Student: The target is the 4Fe-4S-binding domain of the Fe-S cluster biogenesis protein NfuA from Sporomusaceae: MSENALEDKLKQVMDEKVRPLLAAHQGDIQVVDVKAGIVTVRLTGACATCPGSRSTVADIVETQIKEALPEIKKVVLVEQSVSSELIAEALRLLRHER

The starting nanobody, numbered sequentially along the chain, is: DVQLVESGGGLVQAGGSLRVSCAASGRLFSFYDMGWFRQAPGKEREFVAAIASFRDTTYYADSVKGRFTISRDSAKNTVYLQMNSLKPEDTAVYYCAAAPGGPGRPLSDEGEWEYWGQGTQVTVSS

Folding the sequences together gives this model.
């Protein structure tokens, strides 16, 4: 399957199966990259902020994608970006108030 | 990184039609929200139209509804703005914008867009 055809079919799977499933739980998903049979994704909304459910959601997403697209070897979840500088500043402010 | 290059601008008489194009460089074009904004001299840049990555849903500013049509061709990595029934007040520099697709973003807000083209001039004479 050509790279463009895979991308088109992946978009169809995301729109028809994956995104509606996540929307039922007030979440969504963003495709970050597709390369060498690996789909990299970022969870958004409620799914992005609950660490316990993120791995379960990632497994379900991978199952749906692989079922429709046997060419996909793995789905990799990337973290929502929060800069280390912002985390460090927040901790300083909290410690100072205590 | 994504680079956007607009083309197809020009001079057209009121009531006429013109199609502007935005060629995107980069991968995963189908997973980006794409939009058009415009800026007339001395005015702030304003939203014109957008096509979302989710199901290619389209959105239009009230001032262009029924006259403008946004579309994309993923094989060519290109988004189009077909402008019909043009008016002198449509005169502006038209900018293409892109951002990774996501849930419920306010697409009319220019702050939501990550990549911008350099613009193409559209001039509508009366």
């Amino acid at each position: 399957m050509s790279e463009n055809a895979l991308e088109d079919k992946l978009k169809q799977v995301m729109d028809e199966k994956v995104r509606p499933l996540l929307a039922a739980h007030q979440g969504d998903i963003q495709v970050v990259d597709v390369k060498a049979g690996i789909v990299t994704v970022r969870l958004t909304g409620a799914c992005a902020t609950c660490p316990g459910s993120r791995s379960t959601v990632a497994d379900i997403v991978e199952t749906q994608i692989k079922e429709a697209l046997p060419e996909i070897k793995k789905v990799v979840l990337v973290e929502q970006s929060v800069s280390s500088e912002l985390i460090a500043e927040a901790l300083r402010l909290l410690r100072h108030e205590r | 990184d994504v680079q956007l290059v607009e083309s197809g601008g020009g001079l057209v008489q009121a009531g006429g039609s013109l199609r502007v194009s935005c060629a995107a460089s980069g991968r995963l074009f189908s997973f980006y929200d794409m939009g058009w904004f415009r800026q007339a001299p001395g005015k702030e840049r304003e939203f014109v139209a957008a096509i979302a990555s989710f199901r290619d849903t389209t959105y239009y500013a009230d001032s262009v509804k029924g006259r403008f049509t946004i579309s994309r061709d993923s094989a060519k990595n290109t988004v189009y703005l077909q402008m019909n029934s043009l008016k002198p007040e449509d005169t502006a520099v038209y900018y293409c914008a892109a951002a990774p697709g996501g849930p419920g973003r306010p697409l009319s807000d220019e702050g939501e867009w990550e990549y911008w083209g350099q613009g193409t001039q559209v001039t509508v004479s009366s």

Tutor: All structures here, and all verdicts on whether binding rises, falls or holds, are computed rather than measured.

Student: What does F31Y in CDR1 do?

Tutor: It is predicted to be severely damaging. The binder's Phe31 nestles against the target's helical Glu7, Leu10 and Lys11 and its strand residue Val31. With tyrosine, no reliable binding pose emerges. The site probably has no room or polar partner for the added hydroxyl.

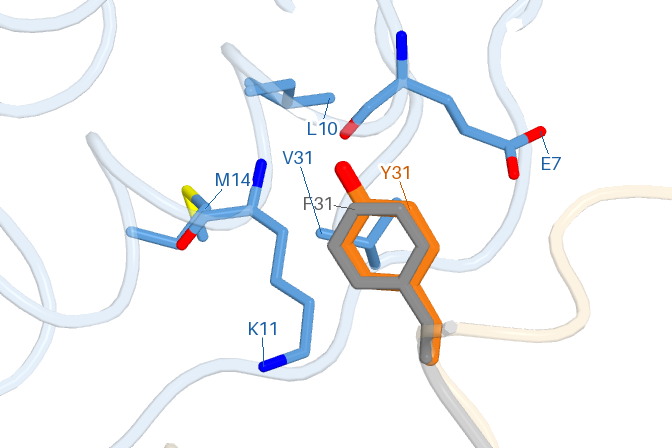
F31Y laid onto the earlier pose, with the old side chain gray, the new one orange, and target residues including Leu10, Lys11 and Val31 blue. Throughout, dashed lines are the polar contacts of just the one model drawn; the text follows the consensus of the predictions, so the two can differ.

Student: How about R55D in CDR2?

Tutor: The predicted effect is strongly negative. Arg55 lies against the target's Asp15, hydrogen bonding through its own backbone and from its side chain to that residue's backbone. The variant cannot be placed with confidence, plausibly because aspartate is repelled by the target's Asp15 and Glu16.

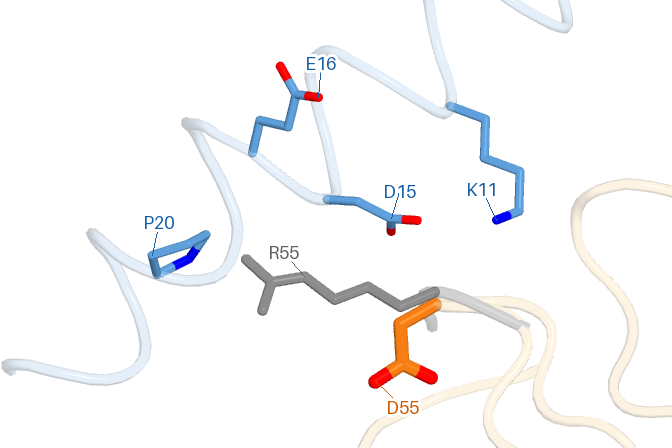
R55D laid onto the earlier pose, near target Asp15 and Glu16.

Student: And P100L in CDR3?

Tutor: It is far superior by the score and becomes the incumbent. Pro100 simply rests on the target's Gln30, whereas Leu100 also reaches Val32 on that strand and makes a backbone hydrogen bond to Gln30. Leucine offers a longer hydrophobic side chain and the backbone NH that proline lacks. These apparently outweigh losing binder Asp56's salt bridge to target Lys11, and binder Pro103's contacts with target Asp28 and Thr44.

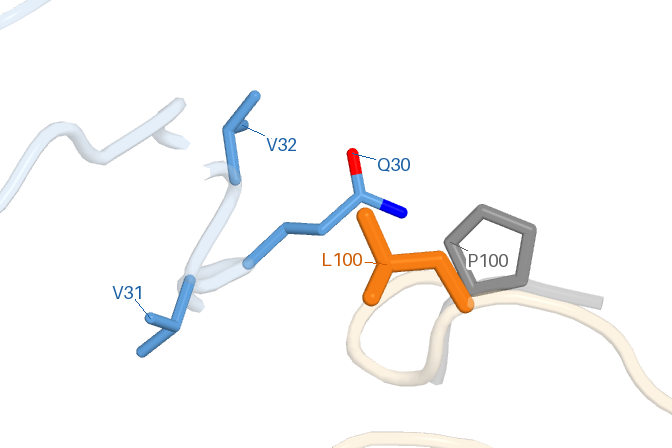
P100L beside target Gln30, Val31 and Val32.

Student: What comes of S30R/F54Y/G102N, spanning all three CDRs?

Tutor: It is predicted to be tolerated, with no clear gain, so the incumbent stays. Arg30 adds salt bridges to the target's Glu7 and Asp8, Tyr54 covers target Asp15 and Arg19 as phenylalanine does, and position 102 still only grazes the surface. Elsewhere, Pro103 regains target Asp28, but Leu28 loses touch with target Glu7 and Leu100 loses its backbone hydrogen bond. Gains and losses may cancel.

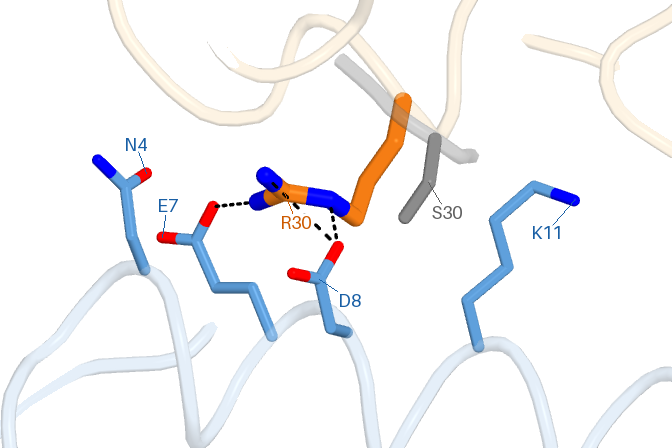
S30R with target Asn4, Glu7, Asp8 and Lys11.

Student: What about F31W?

Tutor: It is far inferior by the score. Phe31's fit against target Leu10, Lys11 and Val31 gives way to a complex too uncertain to interpret. Tryptophan's larger ring system is presumably too bulky for this spot.

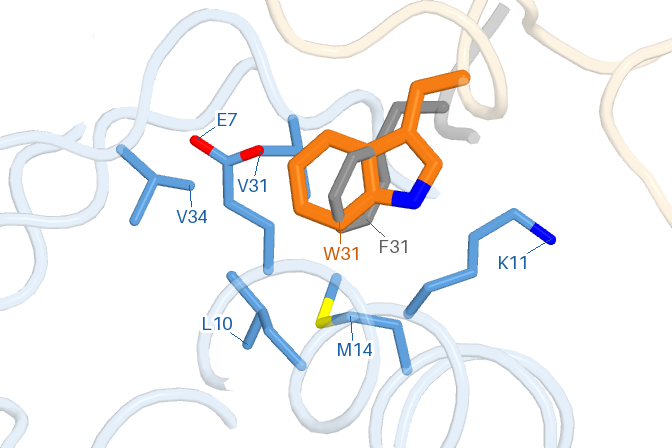
F31W among target Leu10, Lys11, Met14, Val31 and Val34.

Student: And F31L?

Tutor: This is predicted to be very damaging too, again with no dependable pose. Leucine is hydrophobic, but smaller and not flat. Taken with tyrosine and tryptophan, it suggests that the site needs phenylalanine's particular shape.

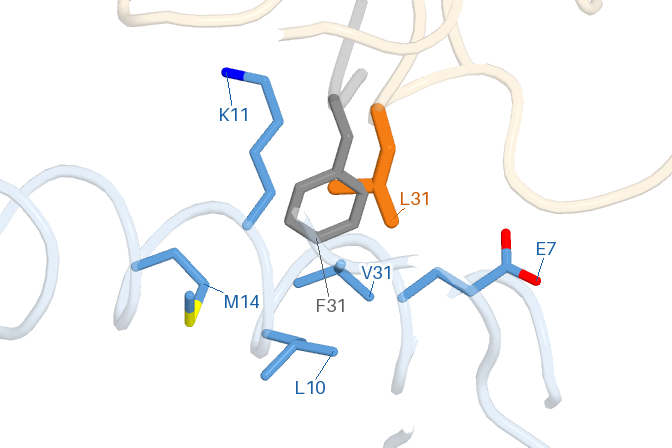
F31L among target Leu10, Lys11, Met14 and Val31.

Student: What does S30R do alone?

Tutor: It is predicted to be advantageous, and joins P100L in the incumbent. Ser30 touches only the target's Lys11, while arginine extends along that helix and pairs its positive charge with Glu7 and Asp8. The binder's Asp56 recovers its salt bridge, though Leu28 slips off target Glu7. This suggests that F54Y/G102N offsets Arg30's benefit in the earlier combination.

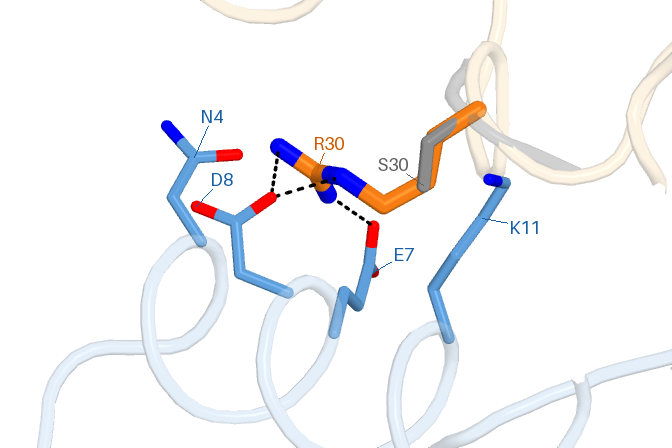
S30R alongside target Glu7, Asp8 and Lys11.

Student: How does D56E in CDR2 fare?

Tutor: The predicted effect is negative. Asp56 forms a salt bridge with the target's Lys11, which Glu56 hardly contacts, so the extra methylene seems to misplace the charge. The binder's Leu100 also loses target Val32, and Gly102 trades its backbone hydrogen bond to target Thr44 for one to Arg19.

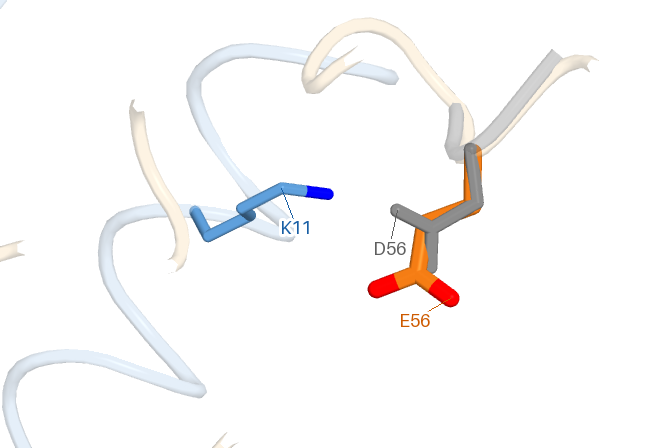
D56E next to target Lys11.

Student: What happens with R30G/R55G/D56G?

Tutor: It is much inferior to the incumbent by the score, and yields no trustworthy pose. The glycines remove the side chains that engage target Glu7, Asp8, Lys11 and Asp15, and may loosen the loops as well. This variant cannot show which loss matters most.

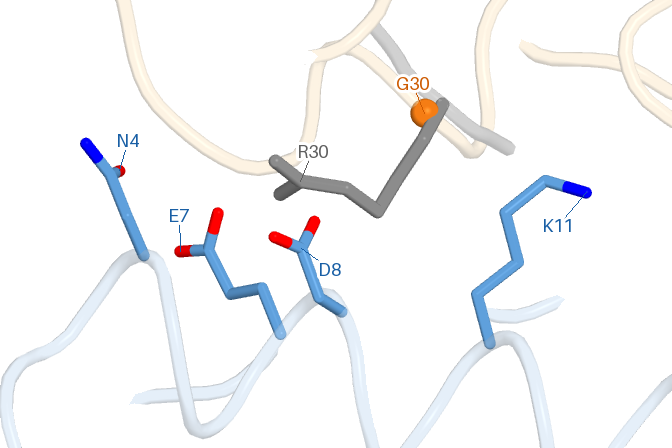
R30G with target Glu7, Asp8 and Lys11.

Student: And F54Y/G102D/P103L?

Tutor: The predicted effect is positive, and all three mutations enter the incumbent. Pro103 leans on target Gln30, whereas Leu103 settles against target Asp28 and hydrogen bonds to it through the backbone. Tyr54 keeps target Asp15 and Arg19 but loses Pro20. Asp102 gives up glycine's bond to target Thr44 and sits near the like charge of Asp28. Leu103's new contacts could explain the gain, but that mutation is not isolated.

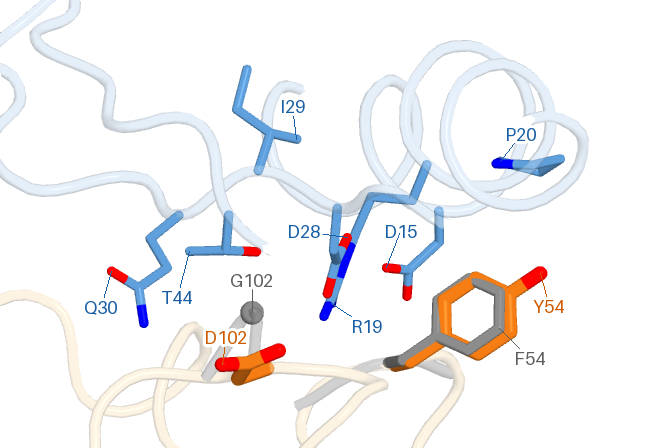
F54Y and G102D with target Asp15, Arg19, Asp28 and Thr44.

Student: What is the effect of S53W in CDR2?

Tutor: It is predicted to be highly damaging. Both residues make a backbone hydrogen bond to target Lys11, but only serine also hydrogen bonds to target Arg19. Tryptophan instead presses against the target's Met14, Arg19 and Val31, while the binder's Leu100 loses its bond to Gln30. The bulk may shift the nanobody enough to cost more than the added packing returns.

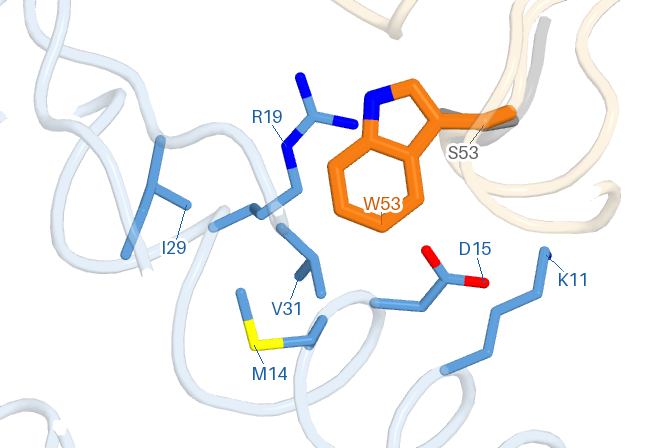
S53W amid target Lys11, Met14, Arg19 and Val31.

Student: How about R30Q/S53R/G101A?

Tutor: The predicted effect is sharply negative, with no credible placement on the target. Glutamine lacks the charge for Arg30's salt bridges, Arg53 would bring bulk and positive charge toward target Arg19, and alanine might disturb Gly101's backbone bond to target Gln30. Any of these could contribute.

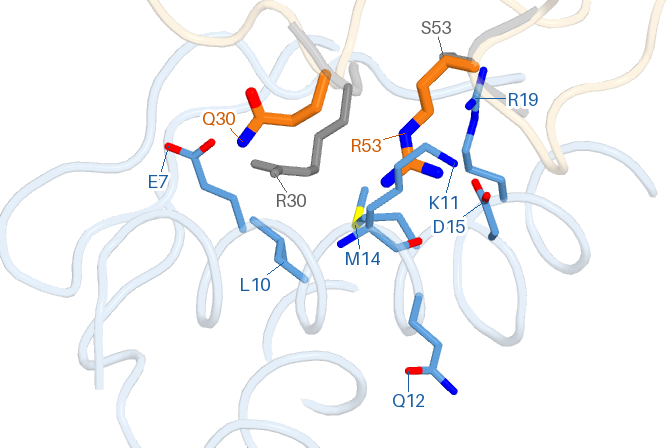
R30Q and S53R laid onto the earlier pose, with target Glu7, Lys11, Asp15 and Arg19.

Student: What does Y54W/L100I/L103I give?

Tutor: A variant that is inferior by the score. Trp54 adds a hydrogen bond to the backbone of target Asp15, and Ile103 keeps target Asp28 while reaching Arg19. Ile100, however, loses both target Val32 and the backbone bond to Gln30. Branching close to the backbone may suit that strand poorly, though the mutations are not separated.

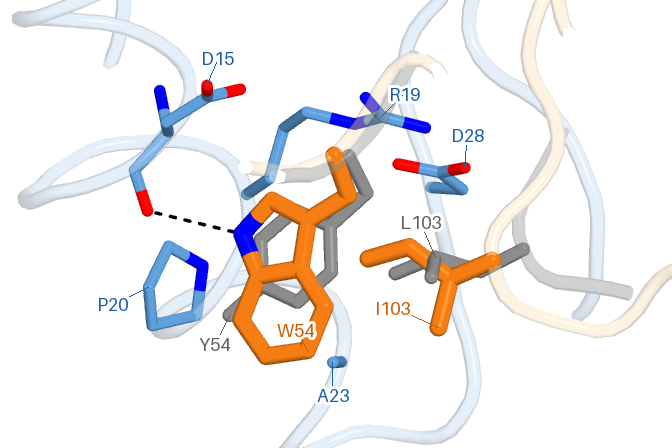
Y54W and L103I with target Asp15, Arg19 and Asp28.

Student: And the reversion D102G?

Tutor: It is predicted to be tolerated, about level with the incumbent, which keeps Asp102. Glycine removes the like charge near target Asp28 and restores the backbone bond to Thr44, but the binder's Leu103 leaves Asp28 for target Gln30. That looks like an even trade, so the earlier gain probably comes from F54Y, P103L or both.

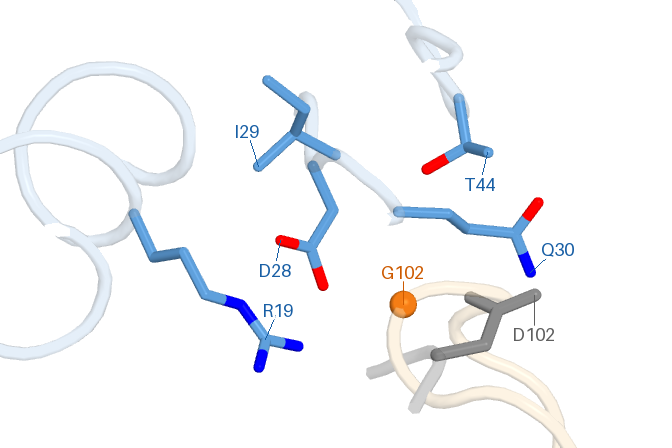
D102G near target Asp28, Gln30 and Thr44.

Student: How does R55K/L100N/L103R compare?

Tutor: It is predicted to be damaging. Lys55 retains the charge but not arginine's hydrogen bond to the backbone of target Asp15. Polar Asn100 still touches target Gln30, but loses its bond there and its contact with Val32. Arg103 keeps target Asp28 and adds packing and a hydrogen bond to Arg19's backbone, which apparently do not compensate.

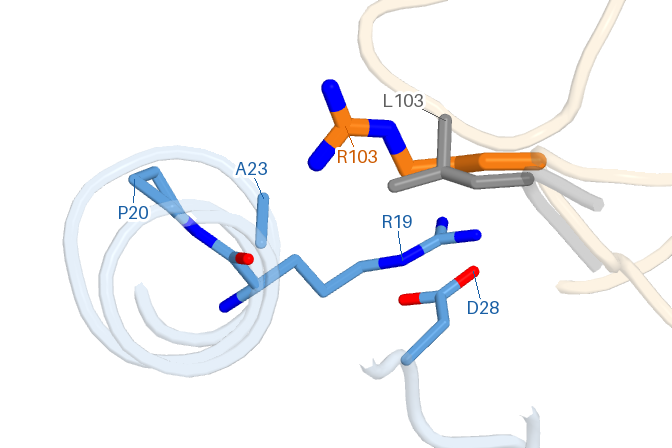
L103R with target Arg19, Pro20, Ala23 and Asp28.

Student: What about L100I/G101F/L103F, all in CDR3?

Tutor: The predicted effect is negative. Phe103 spreads onto target Arg19 and Ala23, and the binder's Asp102 gains hydrogen bonds to target Gln30 and Thr44. Yet Ile100 again loses Val32 and its bond to Gln30, Phe101's backbone bond moves from Gln30 to Arg19, and binder Ser53 no longer bonds to Arg19. The loop's backbone hold on Gln30 may be worth more than the new contacts.

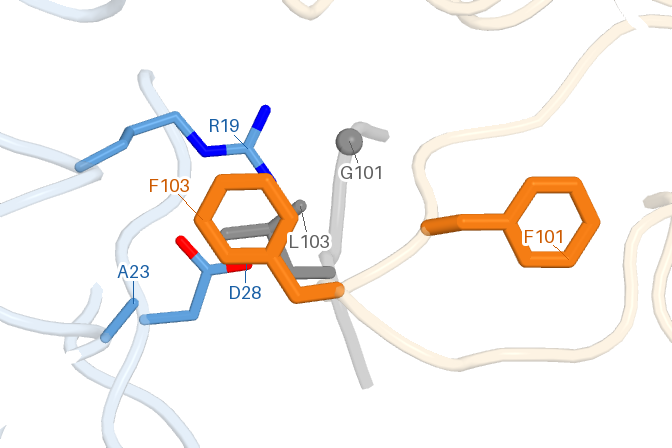
L103F and G101F beside target Arg19, Ala23 and Asp28.

Student: What does R55G do by itself?

Tutor: It is inferior by the score. Gly55 preserves the backbone hydrogen bond to target Asp15, but arginine's packing and side-chain hydrogen bond vanish. The side chain therefore seems to contribute in its own right.

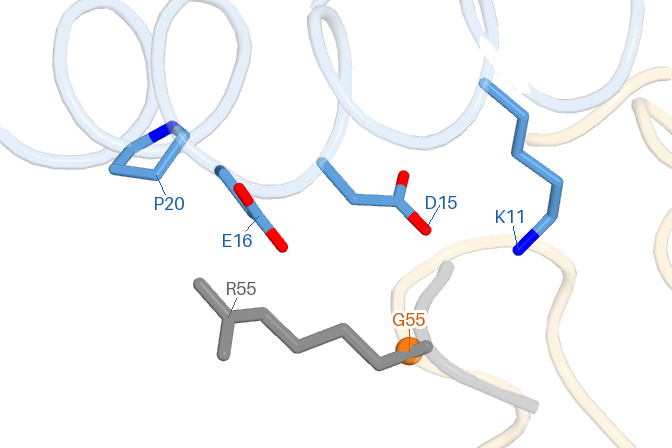
R55G near target Lys11, Asp15 and Glu16.

Student: And R55W?

Tutor: The predicted effect is neutral, and the incumbent keeps Arg55. Tryptophan reproduces arginine's packing and hydrogen bonding with target Asp15, and also touches Glu16. Positive charge thus appears dispensable. Set beside aspartate, glycine and lysine, this points to a large side chain with a well-placed hydrogen bond donor.

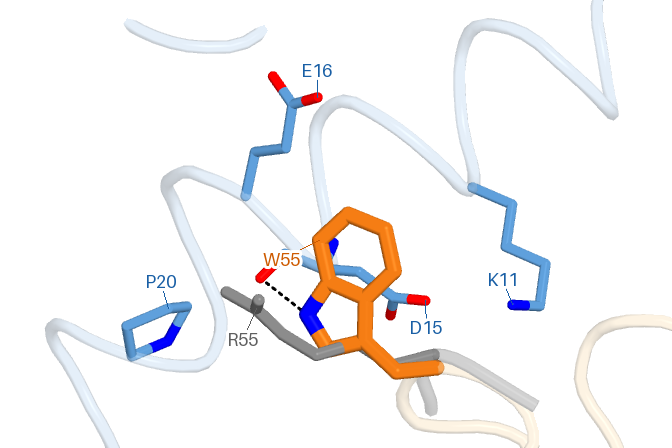
R55W beside target Asp15, Glu16 and Pro20.

Student: Which design is best overall?

Tutor: The one carrying S30R/F54Y/P100L/G102D/P103L, which is far superior to the start by the score and has a confidently predicted interface: DVQLVESGGGLVQAGGSLRVSCAASGRLFRFYDMGWFRQAPGKEREFVAAIASYRDTTYYADSVKGRFTISRDSAKNTVYLQMNSLKPEDTAVYYCAAALGDLGRPLSDEGEWEYWGQGTQVTVSS

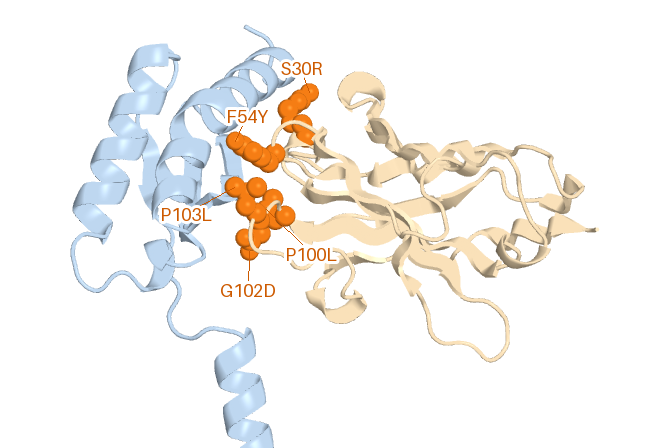
The whole final complex, with the target pale blue, the binder pale orange and side chains that differ from the start as orange spheres.

Student: What does this target want from a binder?

Tutor: In CDR1, the predictions favor phenylalanine at 31, between the target's helix and strand, and arginine at 30, facing target Glu7 and Asp8. The binder's Arg27 and Leu28 also engage target Asp33 and Val34, though no variant probes them.

In CDR2, they favor a small polar residue at 53 that bonds to target Arg19, an aromatic ring at 54 over Asp15 and Arg19, and a large donor such as arginine or tryptophan at 55. Aspartate is preferred to glutamate at 56, although its salt bridge comes and goes between designs.

In CDR3, they favor leucine at 100, reaching target Val32, with the backbones of Leu100 and Gly101 bonded to target Gln30. Position 102 accepts aspartate or glycine, while leucine at 103 has support only in combination.

They argue against replacing Phe31 even with similar residues, adding bulk at 53, putting aspartate or glycine at 55, and gaining contacts elsewhere at the expense of the binder's hold on target Gln30 and Val32.